Q: The target is a Suppressor of fused domain protein from an unclassified Vibrio. Its sequence: MRMTDIAANLIKGLGKVPERAERFYLESFAVDVLIFEDRPFKGANSLVTVGVSKLDDRQAELVVVYDPESLNKDTDLSGFTMTYLQHYFLNSKATYGDLFIRSQSVLNGYDFSGVYITSPSYFPDDALLETDGLKFLWLVLLHEKEVEYACDKGVLKLEELLEDMDPDLSDFRRPSMI

The starting minibinder: MIIKRRETYPALIFFLVLMEREGVSPEEALEFFDFLLEVMHHHRHHHRHRRRGRYGRYDEEYEEER

Co-folded model of the target and the binder:
Amino acid sequence: MRMTDIAANLIKGLGKVPERAERFYLESFAVDVLIFEDRPFKGANSLVTVGVSKLDDRQAELVVVYDPESLNKDTDLSGFTMTYLQHYFLNSKATYGDLFIRSQSVLNGYDFSGVYITSPSYFPDDALLETDGLKFLWLVLLHEKEVEYACDKGVLKLEELLEDMDPDLSDFRRPSMI
Amino acid sequence: MIIKRRETYPALIFFLVLMEREGVSPEEALEFFDFLLEVMHHHRHHHRHRRRGRYGRYDEEYEEER
Repeated sequence: MRMTDIAANLIKGLGKVPERAERFYLESFAVDVLIFEDRPFKGANSLVTVGVSKLDDRQAELVVVYDPESLNKDTDLSGFTMTYLQHYFLNSKATYGDLFIRSQSVLNGYDFSGVYITSPSYFPDDALLETDGLKFLWLVLLHEKEVEYACDKGVLKLEELLEDMDPDLSDFRRPSMI
Repeated sequence: MIIKRRETYPALIFFLVLMEREGVSPEEALEFFDFLLEVMHHHRHHHRHRRRGRYGRYDEEYEEER
């Protein structure tokens, strides 16, 4: 699937043109990031990669959902996403259920210790069109105690906890569930 | 390891850059541009609210036809 086709499907499914785009030139390839304000819902923006699916067989693009009012002024989520891509994602077989862990913050200025891949359940069923086997991997930032819970109890228990407590995962100032 | 360069674009400029780099034909580029204009022209504020359950599903969205 061409990057133009991925972008068209995002516009169709999300029902608007993105407010901005960023192109990242990495060592041997380029990846684009599209920002859709107030999607999947009012007060939450989506950061969606276009071009990660061209880099290997996983046919996946990355998604981050964030409340812009919860971010420090100098937060660089696009840069975080590219760092995650280069240093972890491309050197792994990560897909749904994967958990990337650091002993220090994964995002400068925040107390998150891990990045968890889950299904983008904040989006309506037809918003992220998975044409030709394309997948969208939602990157959820987790606090240290949440990471410990997932390591101790398994990701299925983490999913149950997320469903039961239903924290605002777009709120980057959210307290830990545990 | 390194972001060599990053460029930020308004959406319409980005799509022109994207289509040029993918070698999209002029005819196909015009079709895509017409699609973008249609989305922008017919864009209505549709309103979704976070719902509880399964990471907060949205409410039914609505549109007002013109």

A: Every structure and binding effect discussed here is predicted by computation, not measured.

Q: The first step changes the binder's R to N at position 5, M to E at 40 and H to K at 47. Could this weaken the interaction?

A: Yes, it is predicted to. Strand residue 5 keeps its backbone hydrogen bond to target Y25, and helix residue 40 still touches target V17, but loop residue 47 loses target K42. A charge beside nonpolar V17 may also hurt, though no substitution is isolated.

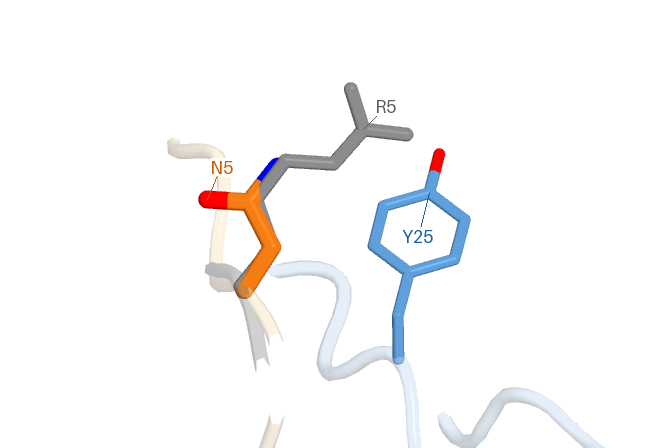
R to N at position 5 beside target Y25, with the old side chain gray, the new orange and target residues blue. Dashes in these pictures mark polar contacts in a single prediction; the text counts only contacts that most of the models share.

Q: Up, down or flat: how does E to R at position 22 affect binding?

A: Sharply down, in the prediction. E22, in the first helix, hydrogen-bonds to target T4 and the backbone of M3 and T4. Arginine cannot accept those bonds and brings positive charge near target R2, which may explain why no reliable pose emerges.

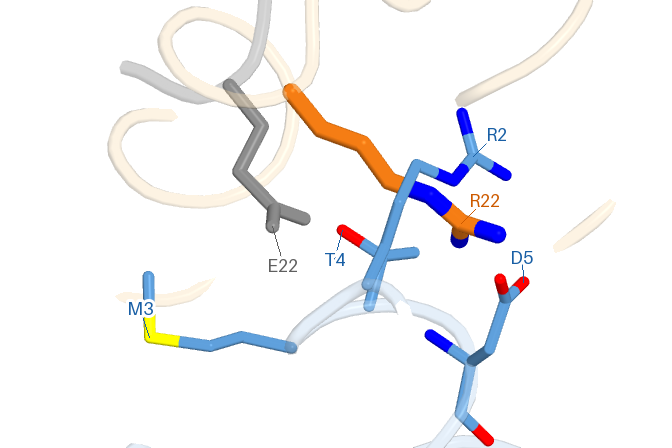
E to R at position 22, overlaid on the earlier pose near target R2, M3 and T4.

Q: True or false: F to A at position 14 with H to Y at 43 would cost binding.

A: True, the predicted loss is large, and the placement becomes uncertain. F14, in the first helix, rests on target A21, D32 and L34, while loop residue H43 only grazes the target. Removing the ring is the likelier cause, though untested alone.

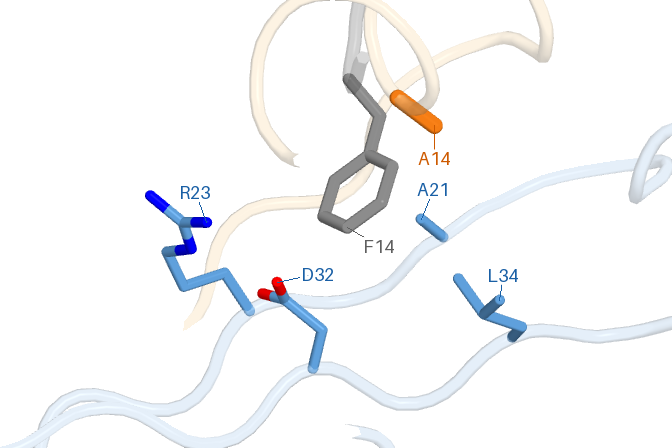
F to A at position 14, with target A21, D32 and L34.

Q: Could E to Q at position 28 with H to M at 49 weaken the interaction?

A: Yes, the prediction weakens, with no dependable pose. E28, in the second helix, forms a salt bridge with target R2 that neutral glutamine cannot. That is the more plausible cause, since loop residue H49 has no stable contact.

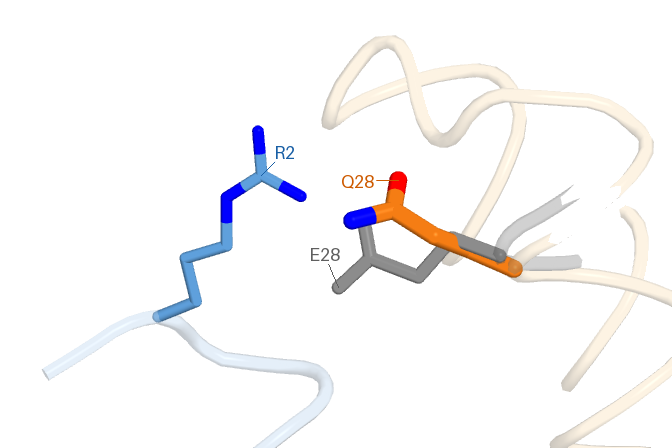
E to Q at position 28, with target R2.

Q: Up, down or flat for G to L at position 53, R to E at 54 and Y to L at 58?

A: Predicted down, with the pose in doubt. In the parent sequence's long loop, the backbones of G53 and R54 bond to target D166 and S121, and Y58 touches target P124. Losing glycine's flexibility or adding acid near an acidic surface could each contribute.

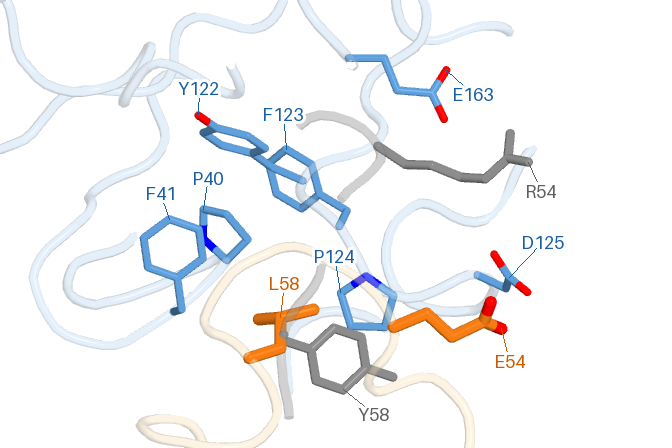
R to E at position 54 and Y to L at 58, overlaid on the earlier pose near target Y122, P124 and E163.

Q: True or false: R to H at position 52 with Y to T at 58 would cost binding.

A: False; predicted binding is retained. These loop positions give up a glancing contact with target D166 and packing against target P124, so neither seems essential.

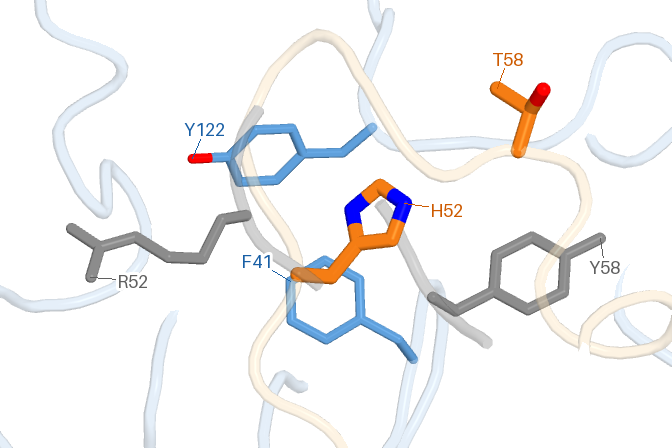
R to H at position 52 and Y to T at 58, with the old binder overlaid on the new pose near target F41 and Y122.

Q: Could F to Y at position 14 weaken the interaction?

A: Unlikely; it is predicted to strengthen it. The ring stays against target A21, D32 and L34, and the added hydroxyl hydrogen-bonds to D32. Tyrosine appears to suit a patch that is part nonpolar, part acidic. This variant becomes the parent sequence.

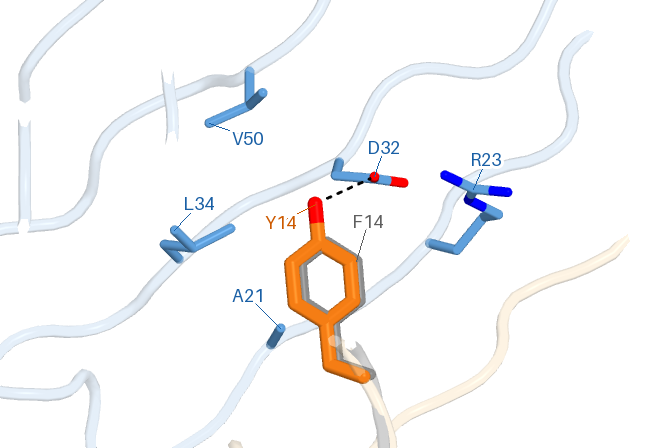
F to Y at position 14, with target A21, D32 and L34.

Q: Up, down or flat for V to I at position 24, F to K at 32 and V to A at 39?

A: Down, as modelled. Loop residue I24 packs more closely on target R2 and T4. In the second helix, however, K32 leaves target A8, pairing with D5 but approaching positive R2, and A39 scarcely reaches target I11, where valine covers I11, K16 and V17. Lost nonpolar packing probably outweighs the gains.

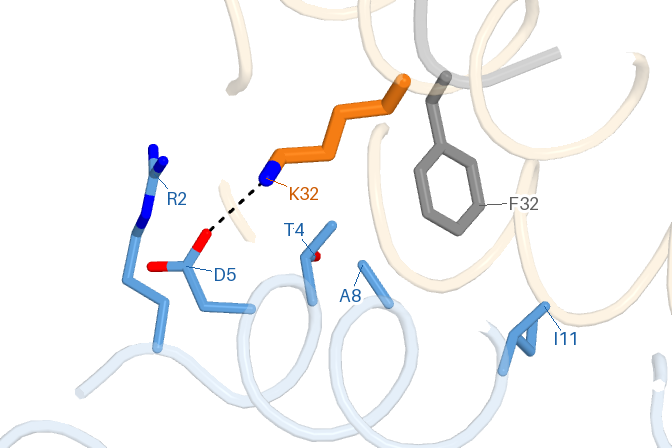
F to K at position 32, with target R2, D5 and A8.

Q: True or false: R to E at position 21 with H to E at 43 would cost binding.

A: False; a gain is predicted. In the first helix, position 21 trades repulsion from target R23 for a salt bridge. Loop residue 43, previously unengaged, now touches target K16 and hydrogen-bonds to the V17 backbone. Either could help, and both carry forward.

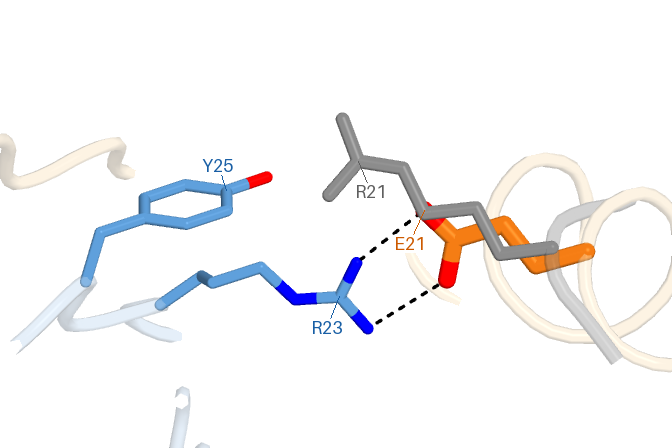
R to E at position 21, with target R23 and Y25.

Q: Could R to A at position 48 weaken the interaction?

A: Unlikely; the prediction stays similar. This loop arginine contacts target P40, F41 and K42 but sits near positive R39, while alanine simply touches R39. Lost contacts and relieved repulsion may cancel. The parent sequence stays.

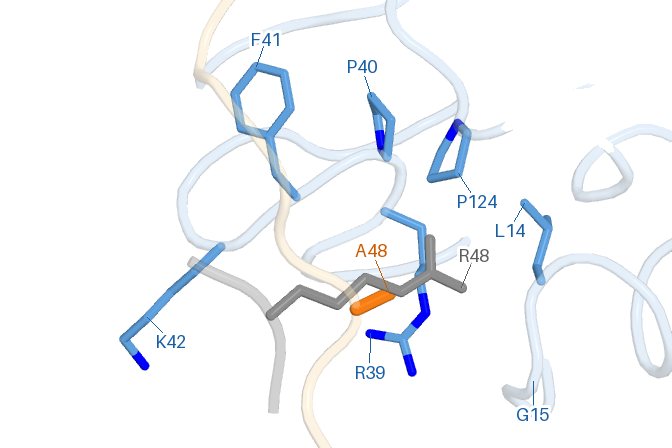
R to A at position 48, with target R39, P40, F41 and K42.

Q: Up, down or flat for L to A at position 16, F to M at 32 and H to R at 47?

A: Predicted up. Position 16, in the first helix, stays off the target, M32 keeps the nonpolar contact with target A8, and loop residue R47 brushes target P124 and D126. Binder F15 shifts from target P18 toward T4 and A8, so the helices may sit better, but the contacts single out no cause. All three join the parent sequence.

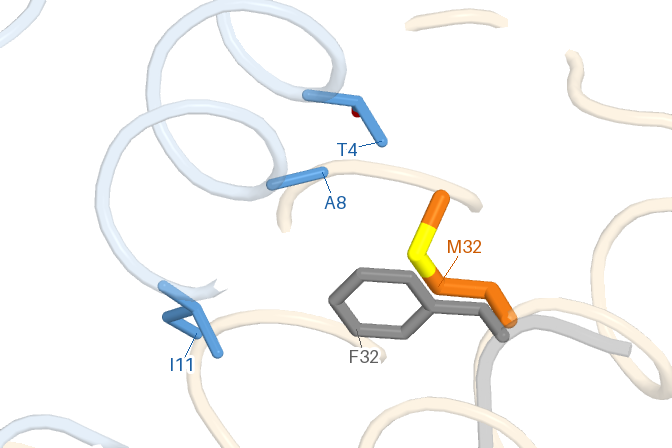
F to M at position 32, with target T4, A8 and I11.

Q: True or false: E to W at position 28, Y to M at 55 and E to Q at 60 would cost binding.

A: True, predicted binding falls, and the pose moves. W28 touches target T4 but forfeits the R2 salt bridge. Loop residue Y55 hydrogen-bonds to target T118 and E159 and packs against L162 and L169, whereas methionine makes only a backbone bond to D166. Position 60 stays unengaged, so either of the other substitutions is a likelier cause.

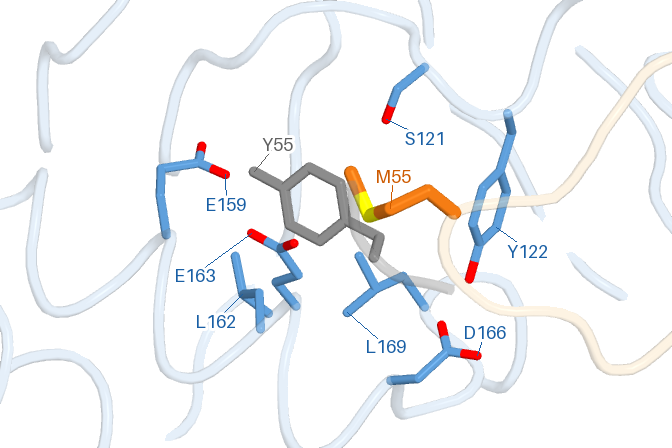
Y to M at position 55, with target E159, L162, D166 and L169.

Q: Could I to P at position 13 weaken the interaction?

A: Unlikely; little change is predicted. Neither residue holds a contact with the target. Proline often disrupts helices, but seems tolerated this early in the first one.

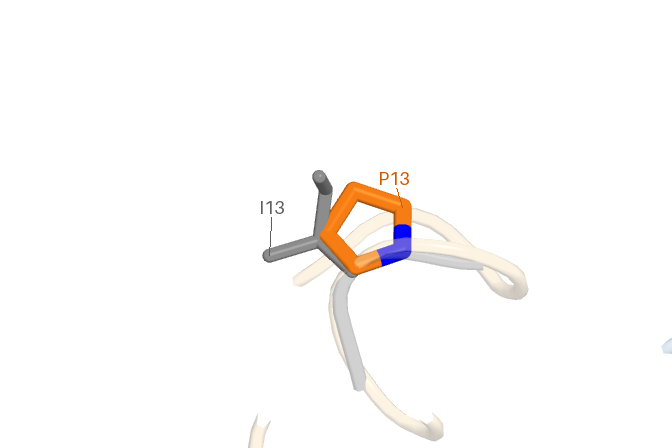
I to P at position 13, with no target residue close enough to draw.

Q: Up, down or flat for R to P at position 54?

A: Flat, as computed. This loop position exchanges a salt bridge with target E159 for packing against target S121, suggesting the charge pair is dispensable.

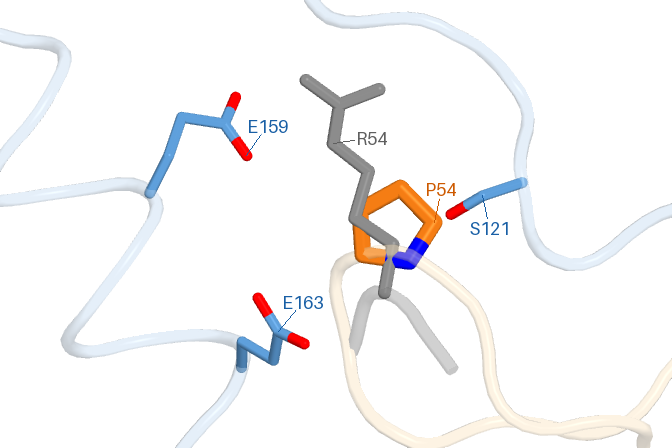
R to P at position 54, with target S121 and E159.

Q: True or false: R to D at position 44 would cost binding.

A: False; binding is expected to hold. The loop loses backbone bonds to target G15 and R39, and binder R51 loses its salt bridge with target D125. The contacts do not explain why this costs so little.

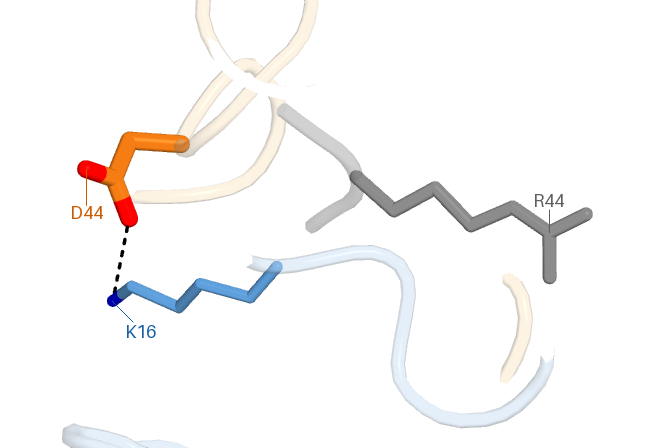
R to D at position 44, with the old binder overlaid on the new pose near target K16.

Q: Could E to L at position 22 with R to Q at 52 weaken the interaction?

A: Yes, greatly, in the prediction, and no trustworthy pose remains. Loop residue R52 has no lasting contact, while leucine, like arginine earlier, cannot accept E22's hydrogen bonds from target M3 and T4. That points to position 22.

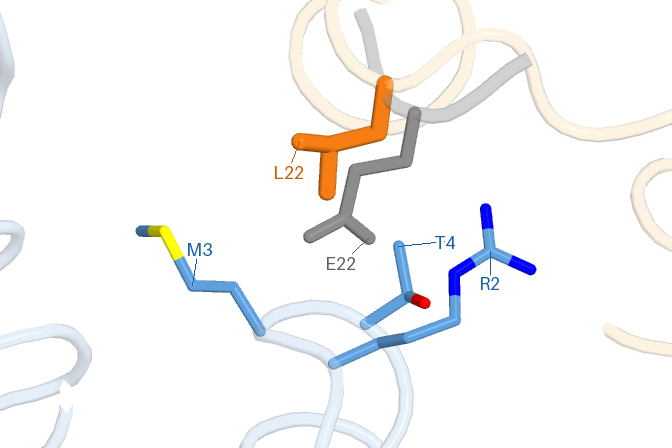
E to L at position 22, with target R2, M3 and T4.

Q: Which design is best overall?

A: The one carrying Y14, A16, E21, M32, E43 and R47. It is predicted to bind far better than the start, with a confidently modelled interface.

Its sequence: MIIKRRETYPALIYFAVLMEEEGVSPEEALEMFDFLLEVMHHERHHRRHRRRGRYGRYDEEYEEER

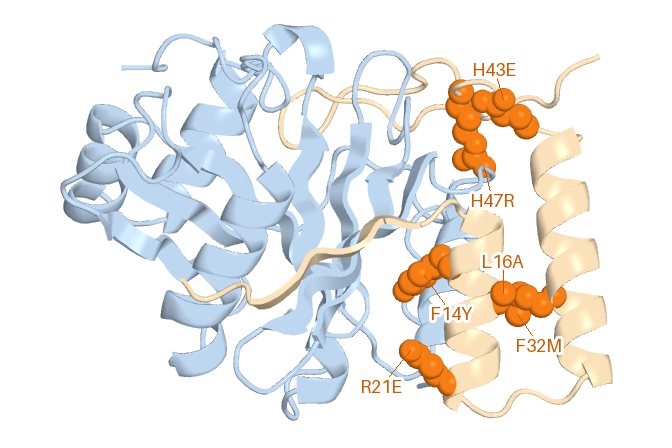
The final complex, target pale blue and binder pale orange, with side chains that differ from the start as orange spheres.

Q: What does this target want from a binder?

A: The predictions favor a strand, binder residues 4 to 9, pairing through its backbone with target A21, R23 and Y25. The clearest side-chain preferences are tyrosine at 14, reaching target D32, and glutamate at 22, capping the start of the target's first helix.

Evidence from combined substitutions favors acids at 21, 28 and 43, facing target R23, R2 and K16. It also favors nonpolar side chains at 32 and 39, which join binder F15 and F35 along the target helix bearing A8 and I11, and tyrosine at 55 against target E159 and L162.

The predictions argue against replacing E22, shrinking 14 or 39, removing the charge at 28, or putting positive charges near target R2 and R23. Position 13 and loop positions 44, 48, 52, 54 and 58 appear more forgiving.